The binder covers a patch of a Bacillaceae galectin where loops meet a set of strands, a surface that mixes aromatic side chains with several acidic ones.

Target sequence: MLTEADAFRKDGFITVVLFGRLPTPCDEVVVLGYYPANEFGPARVFLREGRKPGMENMFCIQTLGKIWSINRIIPDRYSPIVEIYINDQLVREIRVIEFTELGFHNLH

Starting antibody Fv, VH and VL: VH: QITLKESGPTLVKPTQTLTLTCTVSGFSLTYYAVHWIRQPPGKALEWLGVIRPNGNTNYNAAFMSRLTITKDNSKNQVVLTMNNMDPVDTATYYCARLLHRGYYFAYWGQGTLVTVSS VL: DIQMTQSPSSLSASVGDRVTITCKASQDIDNNLAWYQQKPGKAPKLLIYDASNRLTGVPDRFSGSGYGTDFTFTISSLQPEDIATYFCQQSKNRRFTFGQGTKLEIK

In silico complex, binder last:
Amino acid sequence: MLTEADAFRKDGFITVVLFGRLPTPCDEVVVLGYYPANEFGPARVFLREGRKPGMENMFCIQTLGKIWSINRIIPDRYSPIVEIYINDQLVREIRVIEFTELGFHNLH
Amino acid sequence: QITLKESGPTLVKPTQTLTLTCTVSGFSLTYYAVHWIRQPPGKALEWLGVIRPNGNTNYNAAFMSRLTITKDNSKNQVVLTMNNMDPVDTATYYCARLLHRGYYFAYWGQGTLVTVSS
Amino acid sequence: DIQMTQSPSSLSASVGDRVTITCKASQDIDNNLAWYQQKPGKAPKLLIYDASNRLTGVPDRFSGSGYGTDFTFTISSLQPEDIATYFCQQSKNRRFTFGQGTKLEIK
């Protein structure tokens, strides 16, 4: 479960910061890949959330799993957003905050 | 819900210009390219061309002399123009969008049959 | 251009049968291959991408394999709703070419 997602650009790089909580203790989250804007869309991050390998058929206590965090840096000068995919489904569209938009009050 | 829908004339005479409009929803033309693909009756699909978010286009060499793709981002519309139509150009015309990864068409319009005859 | 040749051009099978369709590329395309289902009067539906990856929501009876020039699409247990034309698509060099299709009929 994705709970927080932020993106900001500095010097032509987008830093993407993601937080979430696993549905059960038997689950994991894995970064499958991340890409700048290209012919397939804007900047994108792909995650898999699901049972750990070897635990597909095992009993799992029905309680929430661990909190997780993911940071990735995407070389991208122009994408206005980052899309977050979990299990090939779009779960979040994040506006990329330009470094000058972070409240420095020096904006034009 | 990502959707694409083709609209335009269904009958065109030889030598005339075909103009088709693809109206999209559920995604932005400022982020995604739109492709045009046609299917002659009973035959394989043929890729025609693409318009990218920045407005740049690429066309299949077999059609590039008579093919133009334009768009209006604010109207969510992509326009195919094909000059000098011939009966061999009779086909169902589709607009399509790629999957979010890889060069594979995951989203298609319903298609529109264009018949070219006298 | 890279030519895609499908085999067979048509196929008739019974419910529950295993169905296999092949595509051959005229040049090495690595795994840059997709499989589509198209029902009469409808747009194509993407089933398999990167030769073997099933799109979310596609039943697991559909599978694909191959690398290079020879590719296989399989329906493990044919269902009545699987009546359609199936075709492959290559995307190497961003010059999309499609197989001519295999018309699948059920007895």

Binder residues carry H: or L: for the heavy or light chain, target residues have no prefix, and numbering is sequential along each chain. The target's loops supply N38 through P42, P80 and D88, and its strands supply R44, F46, I81, E83, Y85 and E93. All structures and binding outcomes here are in silico predictions, not measurements. Each design is made from the best one so far, called the baseline.

Design 1 makes H:Y31F and H:L99M, and its in silico affinity declines relative to the starting baseline. In CDR-H1, H:Y31 lies against P42, P80 and I81, while H:L99 in CDR-H3 only grazes F40. The variant has no reliable pose, so the cost could come from either the lost hydroxyl or the methionine.

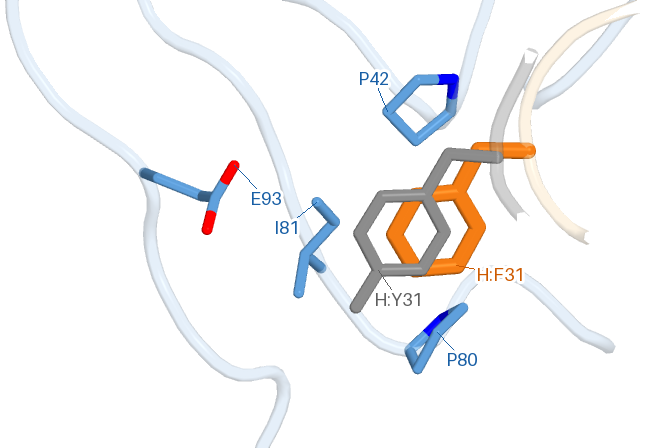
H:Y31F, with the old side chain in gray, the new one in orange, and target residues P42, P80, I81 and E93 in blue. Dashes in these pictures mark polar contacts in a single prediction; only those that persist from model to model count as bonds in the text.

Design 2 carries H:R52K, H:N58R and H:L98F, and is predicted to bind more strongly than the baseline. In CDR-H2, H:K52 forms a salt bridge with E39 and H:R58 brushes F40, where neither predecessor held a contact. H:F98 in CDR-H3 meets F40 as the leucine did, plausibly with a better fit between two rings. H:A33 gains a backbone hydrogen bond with F40, while H:Y103 lets go of E39. All three mutations carry forward and share the credit.

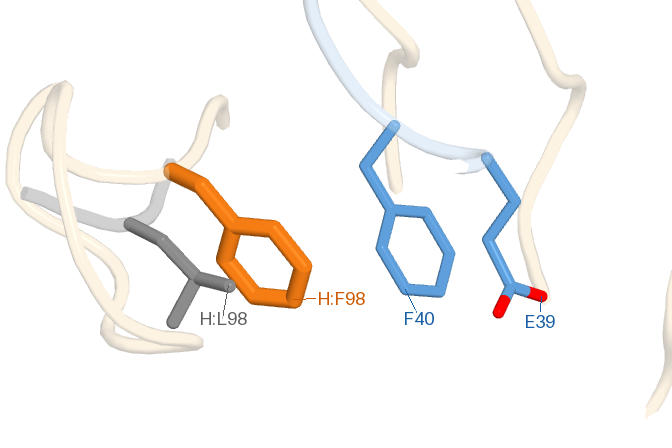
H:L98F beside target residues E39 and F40.

Following H:Y32F, H:A33V and H:H100E in design 3, the target is expected to be bound far worse than by the baseline. No dependable pose emerges, but phenylalanine lacks the hydroxyl available to H:Y32 for bonding with E83, and valine may crowd F40. H:H100 in CDR-H3 rests on F46 and Y85 and hydrogen bonds to D88, which a glutamate would probably repel.

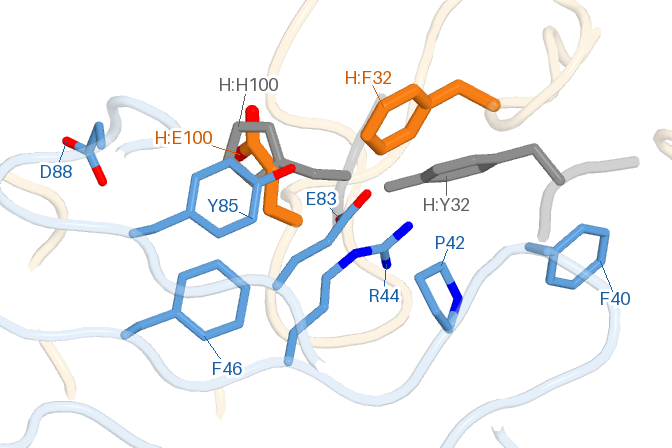
H:H100E and H:Y32F with target residues F40, P42, R44, F46, E83, Y85 and D88.

With H:R58V and H:F98W, design 4 has a modelled interface far worse than the baseline's, and cannot be placed with confidence. H:R58 makes only a glancing contact with F40, whereas H:F98 sits against it. Tryptophan may be too large for a space that accepts leucine and phenylalanine, though the valine could contribute.

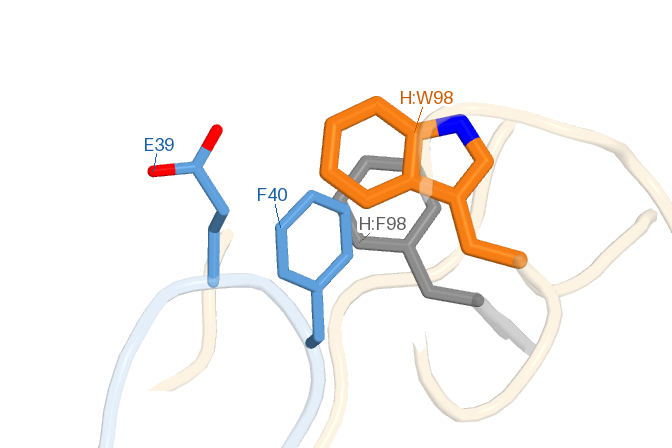
H:F98W near target residues E39 and F40.

Design 5 puts H:H100R and L:S91H in the binder, which greatly weakens predicted binding. The new geometry is uncertain. A long, flexible arginine may fail to fit where the compact histidine meets F46, Y85 and D88, despite its complementary charge. L:S91 in CDR-L3 has no lasting target contact, but added bulk there could disturb neighbouring loops.

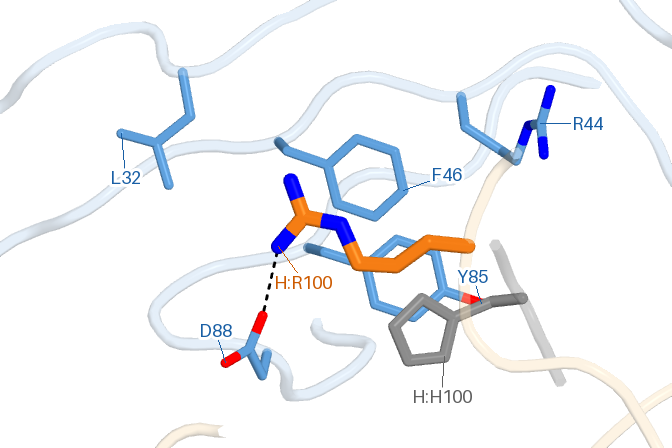
H:H100R among target residues L32, R44, F46, Y85 and D88.

Introducing H:K52G, H:F98H and L:R94K in design 6 is predicted to lower binding sharply, and leaves no trustworthy pose. Glycine removes a salt bridge to E39, and histidine offers F40 a smaller, more polar ring. In CDR-L3, lysine replaces an arginine that touches both residues and pairs with E39. Disturbing three contacts on one target loop may be too much.

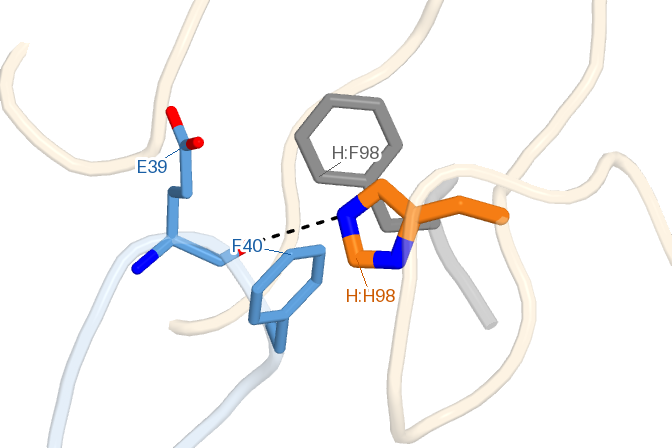
H:F98H with target residues E39 and F40.

Design 7 makes H:K52L and H:P53K, and its computed affinity falls below the baseline's. H:L52 lies against E39 and F40 without the salt bridge. H:K53 keeps the proline's contact with F40 and adds hydrogen bonds to the backbone of N38 and G41. These gains apparently fail to offset losing the charge pair, the proline's rigidity, or both.

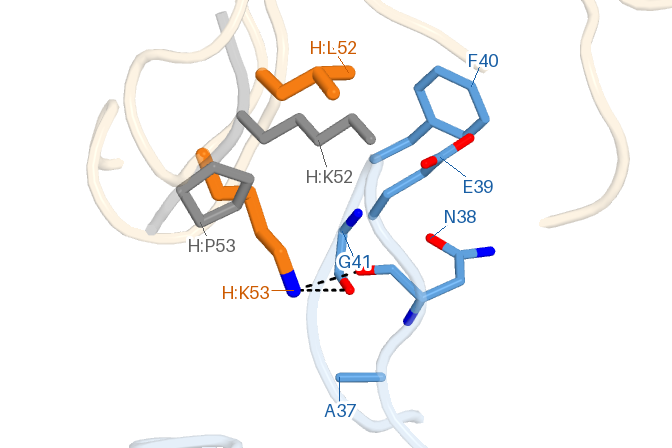
H:P53K and H:K52L along target residues A37 through G41.

Design 8, carrying H:T30K, H:Y32H and L:R94S, is modelled to bind more weakly than the baseline. H:K30 loses a faint contact with P80, and H:H32 keeps the hydrogen bond to E83 but leaves G41. L:S94 gives up the E39 salt bridge and most of the contact with F40, which makes it the likeliest cause.

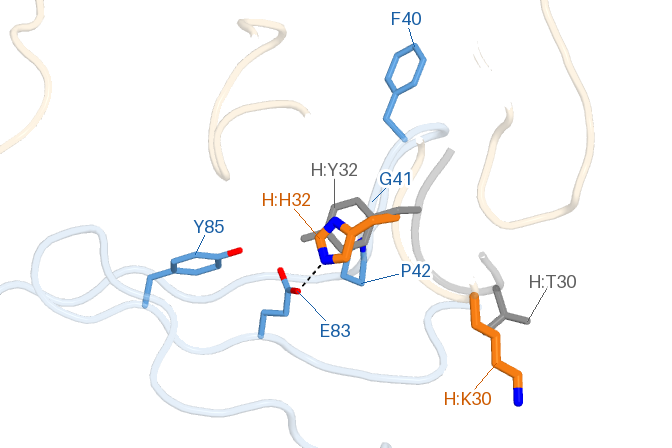
H:Y32H and H:T30K with target residues F40, G41, P42, E83 and Y85.

After H:T30M, H:Y31E and H:V50K in design 9, the target is predicted to be bound far less well than by the baseline. Without a credible pose, only the old contacts offer clues. H:T30 is peripheral, but glutamate replaces a ring lying on P42, P80, I81 and the acidic E93. Lysine may also bury a charge where H:V50 in CDR-H2 meets F40.

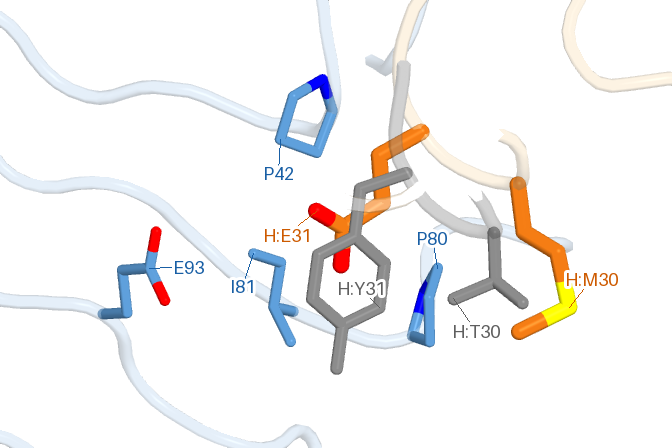
H:Y31E and H:T30M near target residues P42, P80, I81 and E93.

For H:L99Y and H:Y103L in design 10, the modelled interface is better than the baseline's. H:L99 has no stable target contact, whereas the longer, polar tyrosine hydrogen bonds to D88. Further along CDR-H3, H:L103 preserves the contact with F40. The new bond is a plausible source of the gain, although neither mutation is tested alone. Both join the baseline.

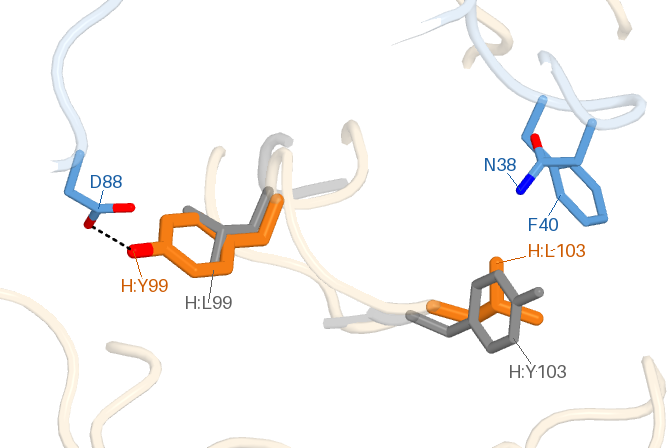
H:Y103L and H:L99Y with target residues N38, F40 and D88.

Design 11 places H:K52H and H:R101F in the binder, greatly weakening computed binding. In the baseline, H:K52 pairs with E39, while H:R101 in CDR-H3 pairs with D88 and leans on F46. No reliable pose results, but exchanging two positive side chains for largely neutral rings probably suits this acidic surface poorly.

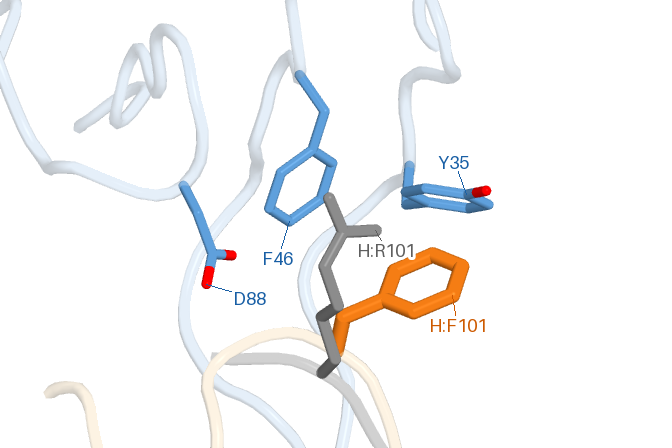
H:R101F beside target residues Y35, F46 and D88.

Introducing H:R101V, H:L103S and L:R94K in design 12 is expected to lower binding. H:V101 still touches F46 but cannot pair with D88, and H:S103 no longer reaches F40. L:K94 retains the E39 salt bridge while also leaving F40. Thinner packing around that ring may matter alongside the lost charge.

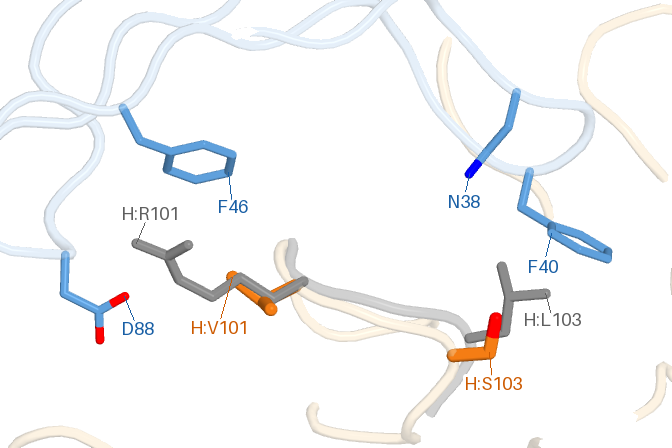
H:R101V and H:L103S with target residues N38, F40, F46 and D88.

Design 13 makes H:T30V and H:K52D, and its in silico affinity drops far below the baseline's. Neither new residue holds a contact, so the light touch on P80 and a salt bridge to E39 disappear. H:A33 and H:H35 also lose F40, suggesting that repulsion between the aspartate and E39 shifts how the target loop is seated.

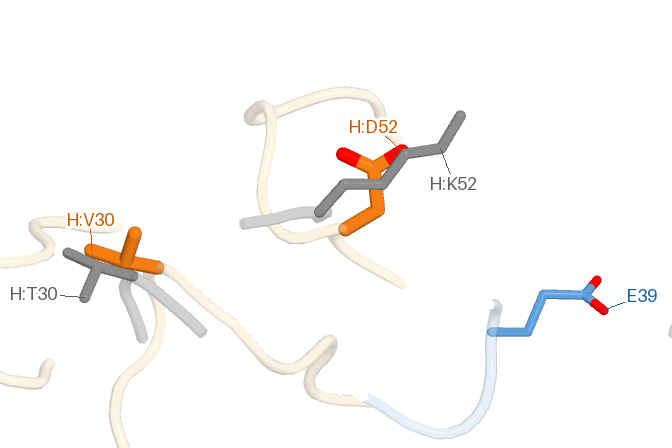
H:K52D and H:T30V with target residue E39.

Design 14 carries H:H35I, H:R58M and L:R94Y, and is predicted to bind much more weakly than the baseline. In this baseline, both H:R58 and L:R94 form salt bridges with E39. Their replacements touch F40 but offer no charge, and H:I35 loses the histidine's contact with F40. Neutral packing seems a poor substitute for these combined losses.

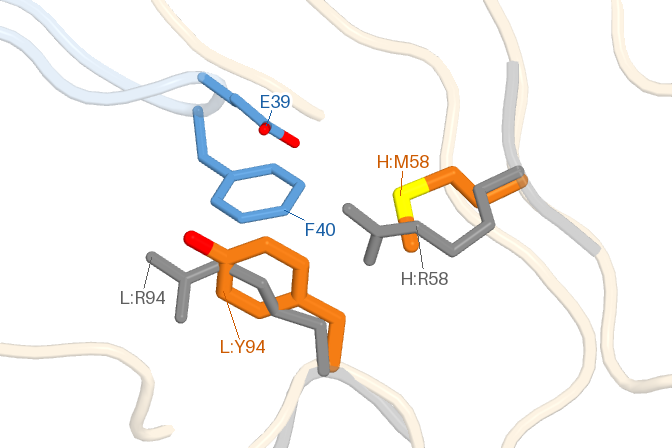
L:R94Y and H:R58M around target residues E39 and F40.

Following H:Y32H and H:K52L in design 15, the target is expected to be bound about as well as by the baseline. H:H32 keeps the E83 hydrogen bond, and H:L52 trades its salt bridge for contact with F40. H:R101 loses its bridge to D88, but H:Y99, H:H100 and L:T56 add contacts there, perhaps compensating. The baseline stays unchanged. The tie hints that the companion mutations hurt designs 7 and 8, though those start from an earlier baseline.

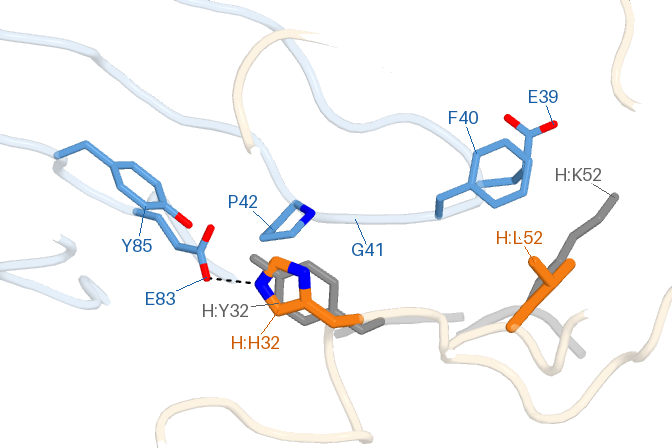
H:Y32H and H:K52L with target residues E39 through P42, E83 and Y85.

With H:Y31F, H:R58F and H:Y99I, design 16 has a computed interface far worse than the baseline's. Its pose is unresolved, but the new side chains cannot supply the salt bridge from H:R58 to E39 or a hydroxyl for D88. H:F31 also lacks the hydroxyl of the tyrosine beside P80, I81 and E93. Any of these losses could contribute.

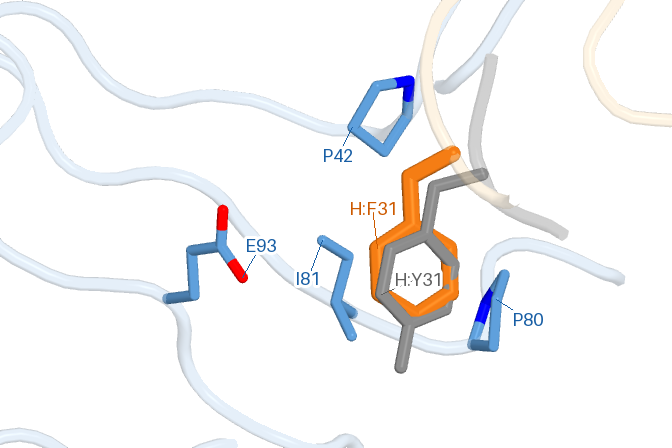
H:Y31F beside target residues P42, P80, I81 and E93.

The best overall is design 10, which carries H:R52K, H:N58R, H:L98F, H:L99Y and H:Y103L. It is predicted to bind far better than the start, with moderate confidence in its modelled interface.

Final sequence: VH: QITLKESGPTLVKPTQTLTLTCTVSGFSLTYYAVHWIRQPPGKALEWLGVIKPNGNTRYNAAFMSRLTITKDNSKNQVVLTMNNMDPVDTATYYCARFYHRGLYFAYWGQGTLVTVSS VL: DIQMTQSPSSLSASVGDRVTITCKASQDIDNNLAWYQQKPGKAPKLLIYDASNRLTGVPDRFSGSGYGTDFTFTISSLQPEDIATYFCQQSKNRRFTFGQGTKLEIK

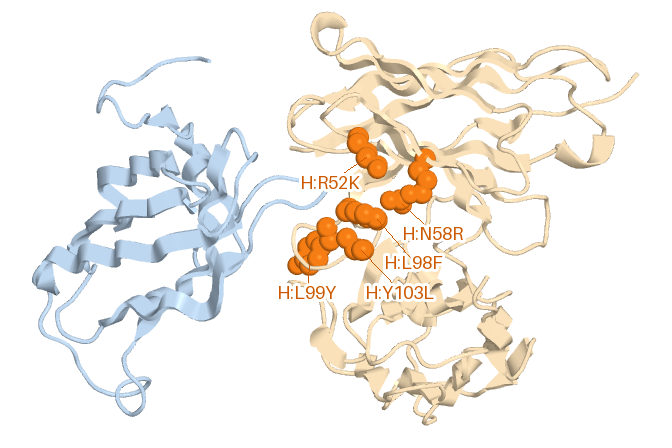
The whole final complex, with the target in pale blue, the binder in pale orange and side chains that differ from the start as orange spheres.

The predictions favor a snug, mostly nonpolar enclosure for F40, built from H:A33, H:H35, H:V50, H:P53, H:F98 and H:L103. They favor positive side chains around E39, namely H:K52, H:R58 and L:R94, although leucine can replace H:K52 in one setting. Around F46, Y85 and D88, the preferred set is a hydrogen-bonding H:Y99, a compact H:H100 and a positive H:R101. CDR-H1 does best with H:Y31 against P80 and I81, and with a ring that can bond to E83, either H:Y32 or H:H32.

The predictions disfavor acids facing E39, D88 or E93, oversized or charged groups in the F40 enclosure, and the removal of several polar contacts at once. Because every design combines mutations, each preference for a single position remains an inference.